# Side-chain replacements in a minibinder against a TipAS domain protein

The target is a TipAS antibiotic-recognition domain-containing protein from Bacillota.

Target sequence: MDFKAFDTRKIDEYRKQAKEQWGQTPAWKEYEEKSKGRTKEDEKQLGNDIMQLFVEFGAMKEMDPASEEVQKQVAKLQQLITDTCYICTNEILFGLGQMYAAGGDFTTNIDAVGGEGTAVFSAEAIKIYCGK

Starting binder sequence: MKKYYNLLKKIYGGKSSKRFDELAKFIDDFLETAFKDSSPDNFYEIMKDAILLLPVLVEIAKEQ

Backbone model:
């Protein structure tokens, strides 16, 4: 079990700036309302639920990304974000998928969870789901 | 460098405003910094930060 020390001071500064500059937006306020009352354990479970969706995407890599089963998986991701954060429109979801597959650390971390090629597969499935 | 900024501008930017460019650059700088020391234990927190900020950017793009 490998574990890296993570210095959150710079990241906490970014989070503070984000709230100061954009915290009055509808999306931010919706996130605050939906996260209201969540404990630290609840937030960790949410993260694990998101990661589990990518484990499941990884298990589907040999399937047609347009198939009903894979498209239902995309719907699960969209619904989880909608239930826990804000109404995740297809326009928002498409951008998330593109960021997942842009290469670099998003792609690397998703592929570490679901296996090689998971991020690209999920992004293709999302693209189809969103009508792109 | 600027991977997420360039991507977001391509997807949403169109005739992007200063507000759009400011947030898109902020998202890029934030994620690049956060991922520098990322691990399986904190990746989902970074992913949640990106999830939170993207709809704000989409809202700004629609105001253009």
């Amino acid at each position: 079990m490998d574990f890296k020390a993570f210095d959150t001071r710079k990241i906490d500064e970014y989070r503070k700036q984000a709230k100061e500059q954009w915290g009055q937006t509808p999306a931010w306020k919706e996130y605050e309302e939906k996260s209201k009352g969540r404990t630290k354990e609840d937030e960790k479970q949410l993260g694990n639920d998101i990661m589990q969706l990518f484990v499941e995407f990884g298990a589907m890599k040999e399937m047609d990304p347009a198939s009903e089963e894979v498209q239902k998986q995309v719907a699960k991701l969209q619904q989880l974000i909608t239930d826990t954060c804000y109404i995740c429109t297809n326009e928002i979801l498409f951008g998330l998928g593109q960021m997942y597959a842009a290469g670099g650390d998003f792609t690397t971390n998703i592929d570490a969870v679901g296996g090689e090629g998971t991020a690209v597969f999920s992004a293709e499935a999302i693209k189809i789901y969103c009508g792109k | 460098m600027k991977k997420y900024y360039n991507l977001l501008k391509k997807i949403y930017g169109g005739k992007s405003s200063k507000r759009f460019d400011e947030l898109a650059k902020f998202i890029d700088d934030f994620l690049e910094t956060a991922f520098k020391d990322s691990s399986p234990d904190n990746f989902y927190e970074i992913m949640k930060d990106a999830i939170l900020l993207l709809p704000v950017l989409v809202e700004i793009a629609k105001e253009q």

All structures and binding effects here are model predictions, so experiments might show something different.

## 1. M47V

Binder Met47, in helix 3, rests against target Phe54, Phe106 and Ile110. For this binder, M47V is predicted to be binding-neutral, and the starting design remains the current lead. Valine reaches only Phe106, suggesting that methionine's longer reach is dispensable.

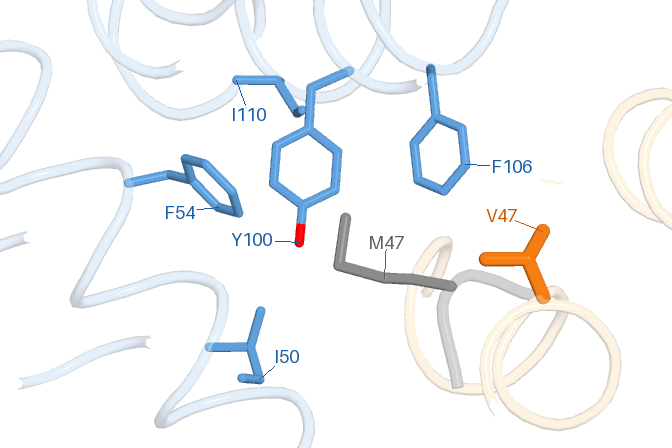
M47V beside target Phe54, Phe106 and Ile110, with the old side chain gray, the new one orange and target residues blue. Here and below, any dashes link polar atoms that lie close in one sampled model; the text follows the consensus of the predictions, so the two can differ.

## 2. A34E

Binder Ala34, in helix 2, touches target Ile11. The A34E variant looks like an improvement in predicted binding and becomes the current lead. Glutamate keeps that contact and forms a salt bridge to target Arg15, as does binder Glu45. Better charge pairing may explain the gain.

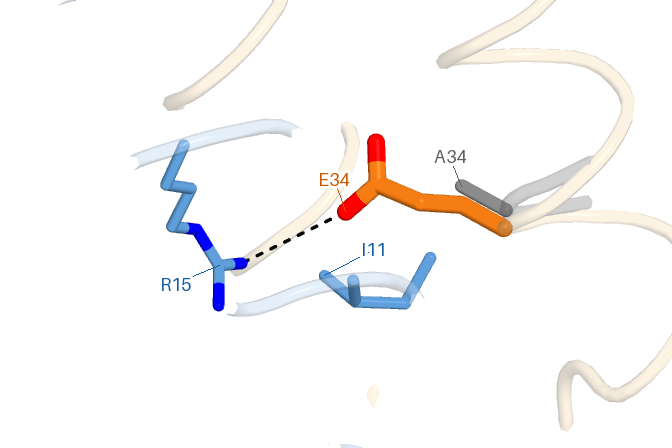
A34E beside target Ile11 and Arg15.

## 3. D49F

Binder Asp49, in helix 3, forms a salt bridge with target Arg15. Computed binding for D49F shows parity with the current lead, so aspartate stays. Phenylalanine meets target Tyr14, Arg15, Ala18 and Trp28, and this packing may offset the lost charge pair.

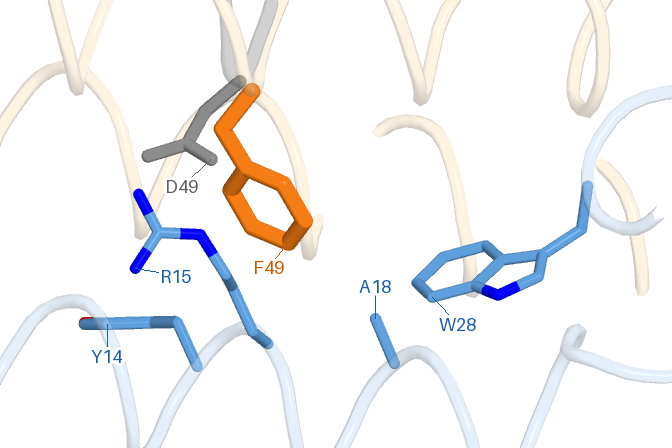
D49F among target Tyr14, Arg15, Ala18 and Trp28.

## 4. L53W

Binder Leu53, in helix 3, only grazes target Ala18 and Trp28. Against the current lead, L53W is predicted to give a poorer binder and is dropped. Tryptophan engages both residues and target Trp22, but binder Ile51 loses target Cys85. The bulky ring may disturb how the helix sits.

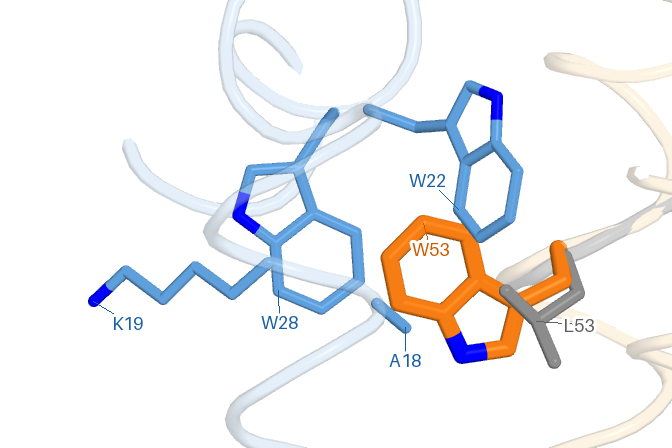
L53W near target Ala18, Trp22 and Trp28.

## 5. Y12R

Binder Tyr12, in helix 1, lies against target Gly95 and hydrogen-bonds to the target backbone at Glu91 and Gly95. The Y12R variant, set against the current lead, is a far weaker predicted binder and is discarded. Arginine forms a salt bridge with Glu91, apparently a poor substitute for tyrosine's ring packing and hydrogen bonds.

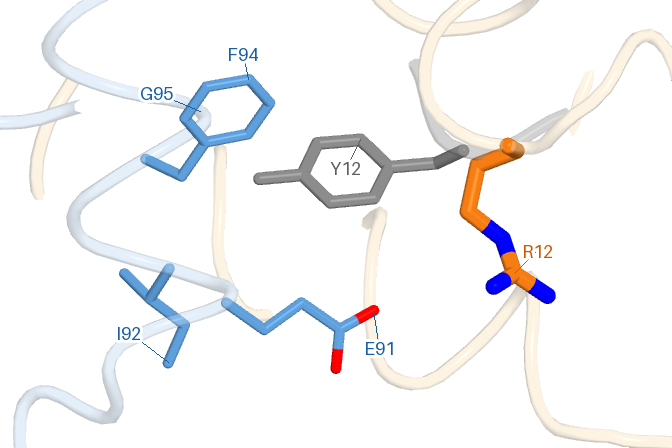
Y12R beside target Glu91 and Gly95.

## 6. I11K

Binder Ile11, in helix 1, contacts target Phe94 and Gln98. I11K is predicted to hinder binding severely and is not kept. Lysine pairs with target Glu91 instead, and the binder shifts position. Trading nonpolar packing for a charge probably unseats this helix.

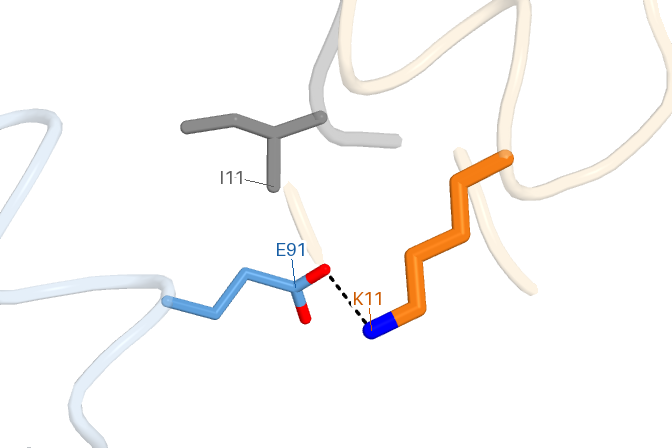
I11K near target Glu91, with the old binder superimposed on the new pose.

## 7. L23V and F26W

In helix 2, binder Leu23 touches target Trp22, while binder Phe26 spans target Tyr14, Gln17, Ala18 and Trp22. L23V with F26W looks like a step backward in modelled binding and is dropped. Valine retains Trp22, but the new tryptophan loses Gln17 and Ala18. The larger ring may fit poorly, although neither replacement is tested alone.

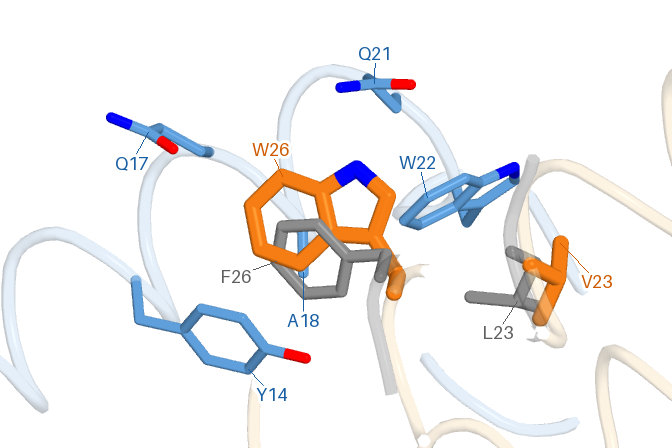
L23V and F26W beside target Tyr14, Gln17, Ala18 and Trp22.

## 8. K3Y and D37F

Binder Lys3, in helix 1, meets target Ala102 and Gly104, and binder Asp37, in a loop, brushes target Phe6. For K3Y with D37F, the computed result is parity with the current lead, which stands. Tyrosine keeps both contacts and hydrogen-bonds to the Ala102 backbone, while phenylalanine meets target Asp7. These additions bring no evident net benefit.

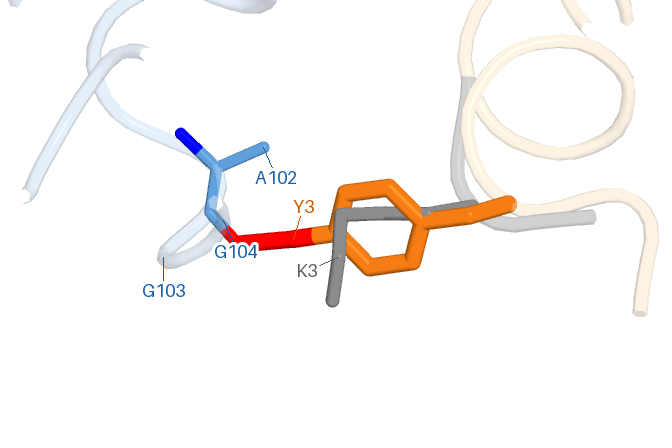
K3Y beside target Ala102, Gly103 and Gly104.

## 9. N42H and P55G

In helix 3, binder Asn42 touches target Phe6, and binder Pro55 sits against target Ala27, Tyr86 and Ile92. N42H with P55G is predicted to give a better binder, which becomes the current lead. Histidine makes little contact with Phe6, while the glycine backbone hydrogen-bonds to Tyr86. Removing the proline ring plausibly makes room for that bond, though either replacement could contribute.

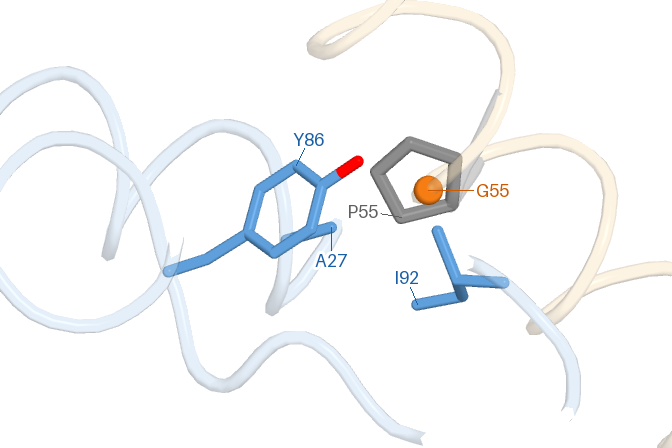
P55G beside target Ala27, Tyr86 and Ile92.

## 10. F30W and F35M

In helix 2, binder Phe30 contacts target Ile11, Tyr14 and Arg15, and binder Phe35 contacts target Asp105 and Phe106. The variant with F30W and F35M is a weaker predicted binder than the current lead and is set aside. Tryptophan trades target Ile11 for Ala18, while methionine keeps both partners. The altered ring placement may be responsible, but this pair cannot establish that.

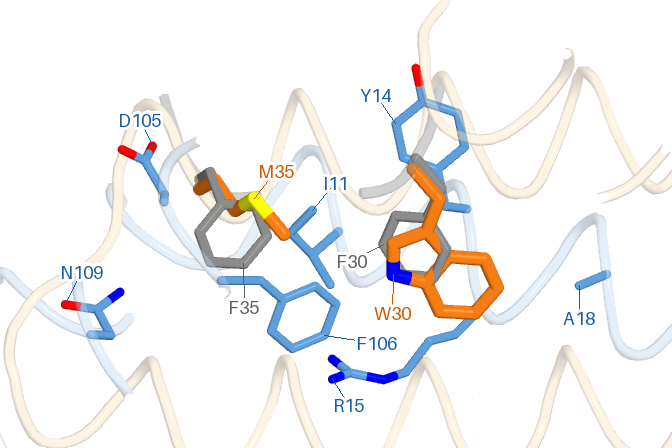
F30W and F35M with target Ile11, Tyr14, Arg15, Ala18, Asp105 and Phe106.

## 11. I11F and E34L

Binder Ile11 lies against target Phe94 and Gln98, while binder Glu34 touches target Ile11 and pairs with target Arg15. Together, I11F and E34L are predicted to hinder binding and are dropped. Phenylalanine keeps isoleucine's partners, and leucine meets target Lys10, Ile11 and Tyr14 but cannot form a salt bridge. The lost charge or the added bulk could explain the decline.

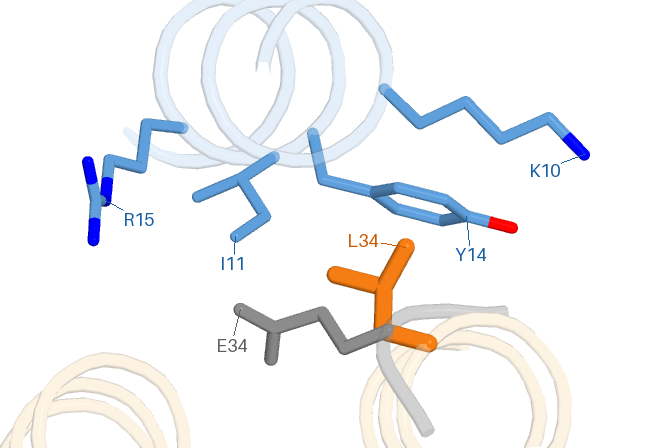
E34L near target Lys10, Ile11, Tyr14 and Arg15.

## 12. L23I and F35S

Binder Leu23 touches target Trp22, and binder Phe35 touches target Asp105 and Phe106. In the predictions, L23I with F35S looks like a wash, and neither is kept. Isoleucine retains Trp22 and serine only Asp105. Binder Leu31 and Ile46 now reach target Phe106, perhaps compensating for the missing ring.

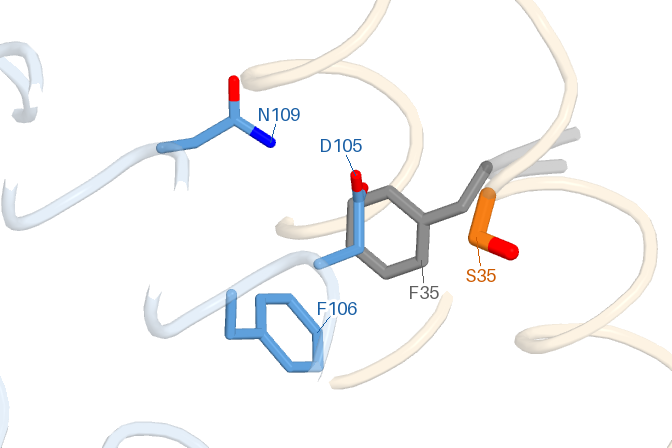
F35S beside target Asp105, Phe106 and Asn109.

## 13. E22N and F43L

Binder Glu22, in helix 2, skims target Gln21, while binder Phe43, in helix 3, contacts target Met51, Phe106, Asn109 and Ile110. Computed binding for E22N with F43L is level with the current lead, which stays. Asparagine has no lasting partner, and leucine retains Phe106 and Ile110, which may supply enough hydrophobic contact.

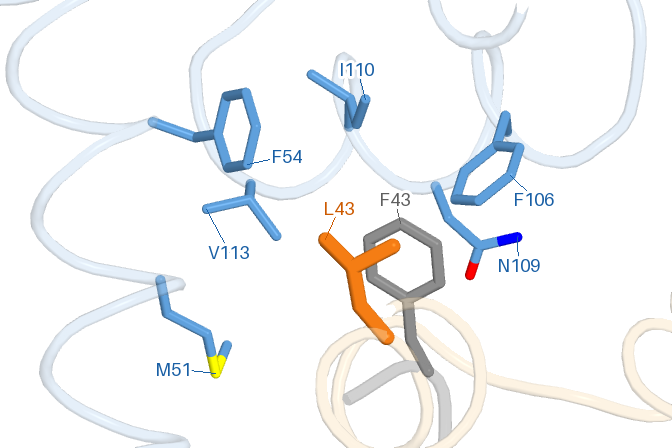
F43L among target Met51, Phe106, Asn109 and Ile110.

## 14. K3R and Y12R

Binder Lys3 touches target Ala102 and Gly104, hydrogen-bonding to the former's backbone, and binder Tyr12 bonds to the target backbone at Glu91 and Gly95. Against the current lead, K3R with Y12R is predicted to give a much poorer binder and is discarded. Binder Arg3 retains only Gly104, and binder Arg12 finds no stable partner. Given variant 5, losing tyrosine is the likely main cause.

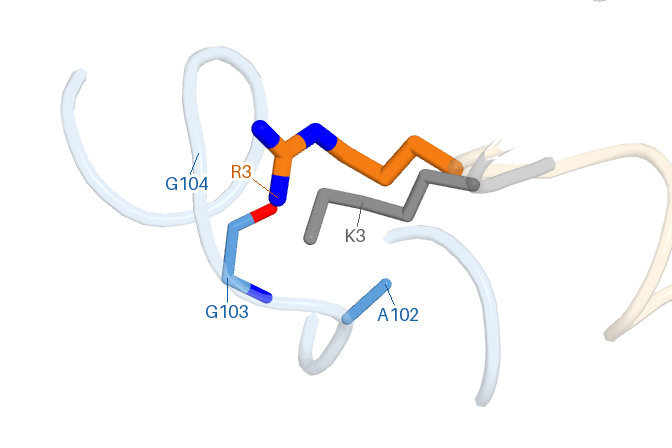
K3R beside target Ala102, Gly103 and Gly104.

## 15. K48A and G55A

In helix 3, binder Lys48 forms a salt bridge with target Glu43, and the backbone of binder Gly55 bonds to target Tyr86. The variant with K48A and G55A is a far weaker predicted binder than the current lead and is dropped. Binder Ala48 touches target Tyr31. Binder Ala55 touches Tyr86, whose hydrogen bonds to the binder backbone at positions 51 and 55 disappear. The added methyl may crowd Tyr86, though its effect is not isolated.

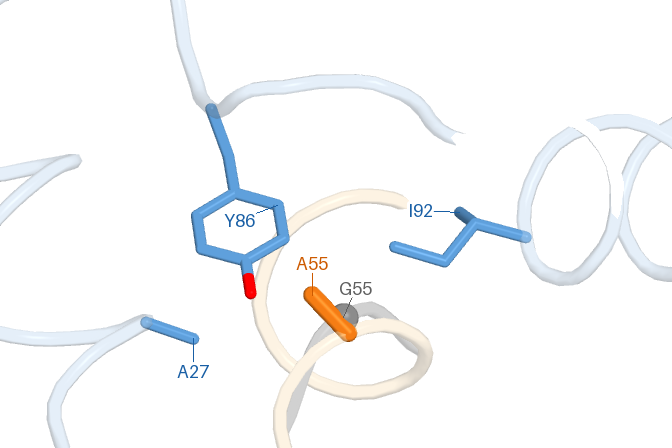
G55A beside target Ala27, Tyr86 and Ile92.

## 16. K48I and E59D

Binder Lys48 pairs with target Glu43. Farther along helix 3, binder Glu59 touches target Pro26 and Ala27, hydrogen-bonding to the latter's backbone. K48I with E59D is predicted to help binding and becomes the current lead. Isoleucine meets target Tyr31 and Leu46, while aspartate retains Pro26 and the hydrogen bond. Nonpolar packing may outweigh lysine's salt bridge, though E59D could contribute. Binder Glu34 also loses its bridge to target Arg15, so that pairing appears dispensable here.

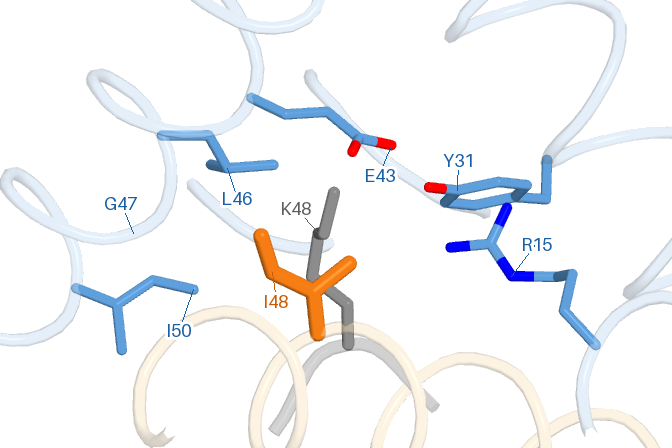
K48I near target Tyr31, Glu43 and Leu46.

## 17. I46M

Binder Ile46, in helix 3, lightly brushes target Ile11. I46M looks like a step backward in predicted binding and is not kept. Methionine makes no persistent target contact, and binder Asp29 and Thr33 lose interactions with target Tyr14, while salt bridges appear elsewhere. The contacts offer no clear explanation.

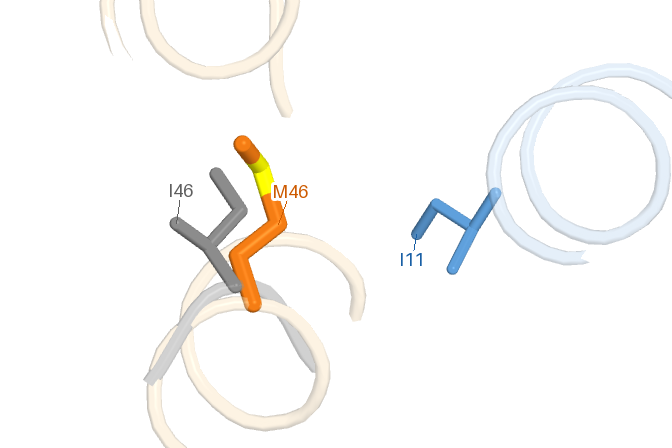
I46M near target Ile11.

## 18. F35M

Binder Phe35 now contacts target Asp105, Phe106 and Asn109. For F35M, computed binding shows parity with the current lead, so phenylalanine stays. Methionine retains Asp105 and Phe106, which seems sufficient. This points to F30W as the likelier liability in variant 10, although the surrounding sequence differs.

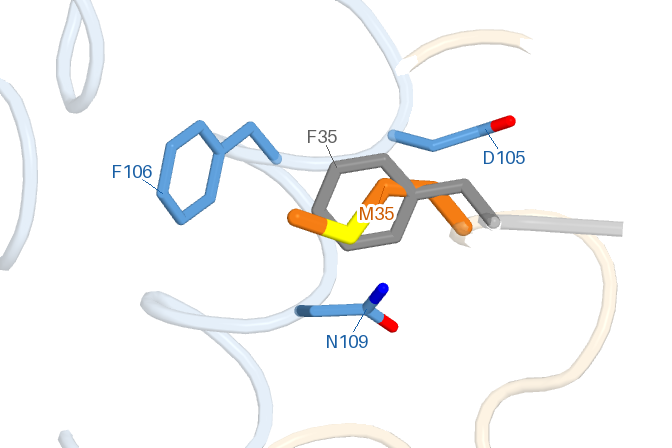
F35M beside target Asp105, Phe106 and Asn109.

## The final design and what the predictions favor

The best design is variant 16, which carries A34E, N42H, K48I, P55G and E59D. It is predicted to bind far better than the starting design, with a confidently modelled interface.

Final binder sequence: MKKYYNLLKKIYGGKSSKRFDELAKFIDDFLETEFKDSSPDHFYEIMIDAILLLGVLVDIAKEQ

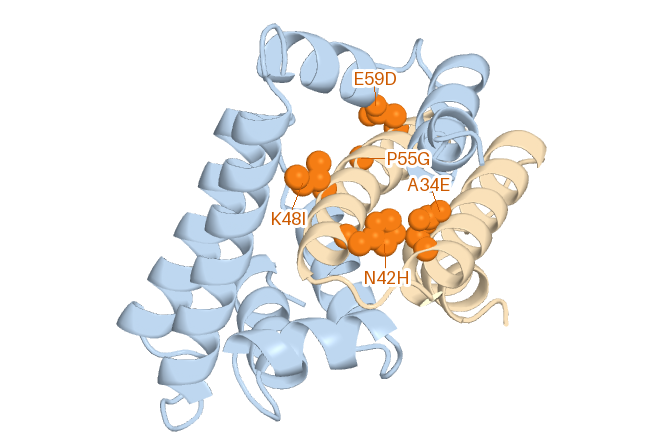
The final complex, with the target pale blue, the binder pale orange and side chains that differ from the start as orange spheres.

On binder helix 1, the predictions favor nonpolar Ile11 against target Phe94 and Gln98, and tyrosine at position 12 bonding to the target backbone. Lysine at 11 or arginine at 12 is very costly, even when paired with target Glu91.

On helix 2, they favor phenylalanine at binder positions 26 and 30, beside target Tyr14, and glutamate at 34, near target Lys10 and Arg15. On helix 3, they favor glycine at binder position 55 beside target Tyr86, preserved backbone bonding from binder Ile51 to that tyrosine, and isoleucine at 48 against target Tyr31 and Leu46. The preferences at 26, 30, 48 and 55 are inferred from paired replacements.

Binder positions 35, 43, 47 and 49 tolerate the alternatives tried, without predicted gain. The predictions disfavor methionine at 46 and tryptophan at 53, and probably tryptophan at 26 and 30. Close fit and backbone hydrogen bonds appear to matter more to this target than added bulk or extra salt bridges.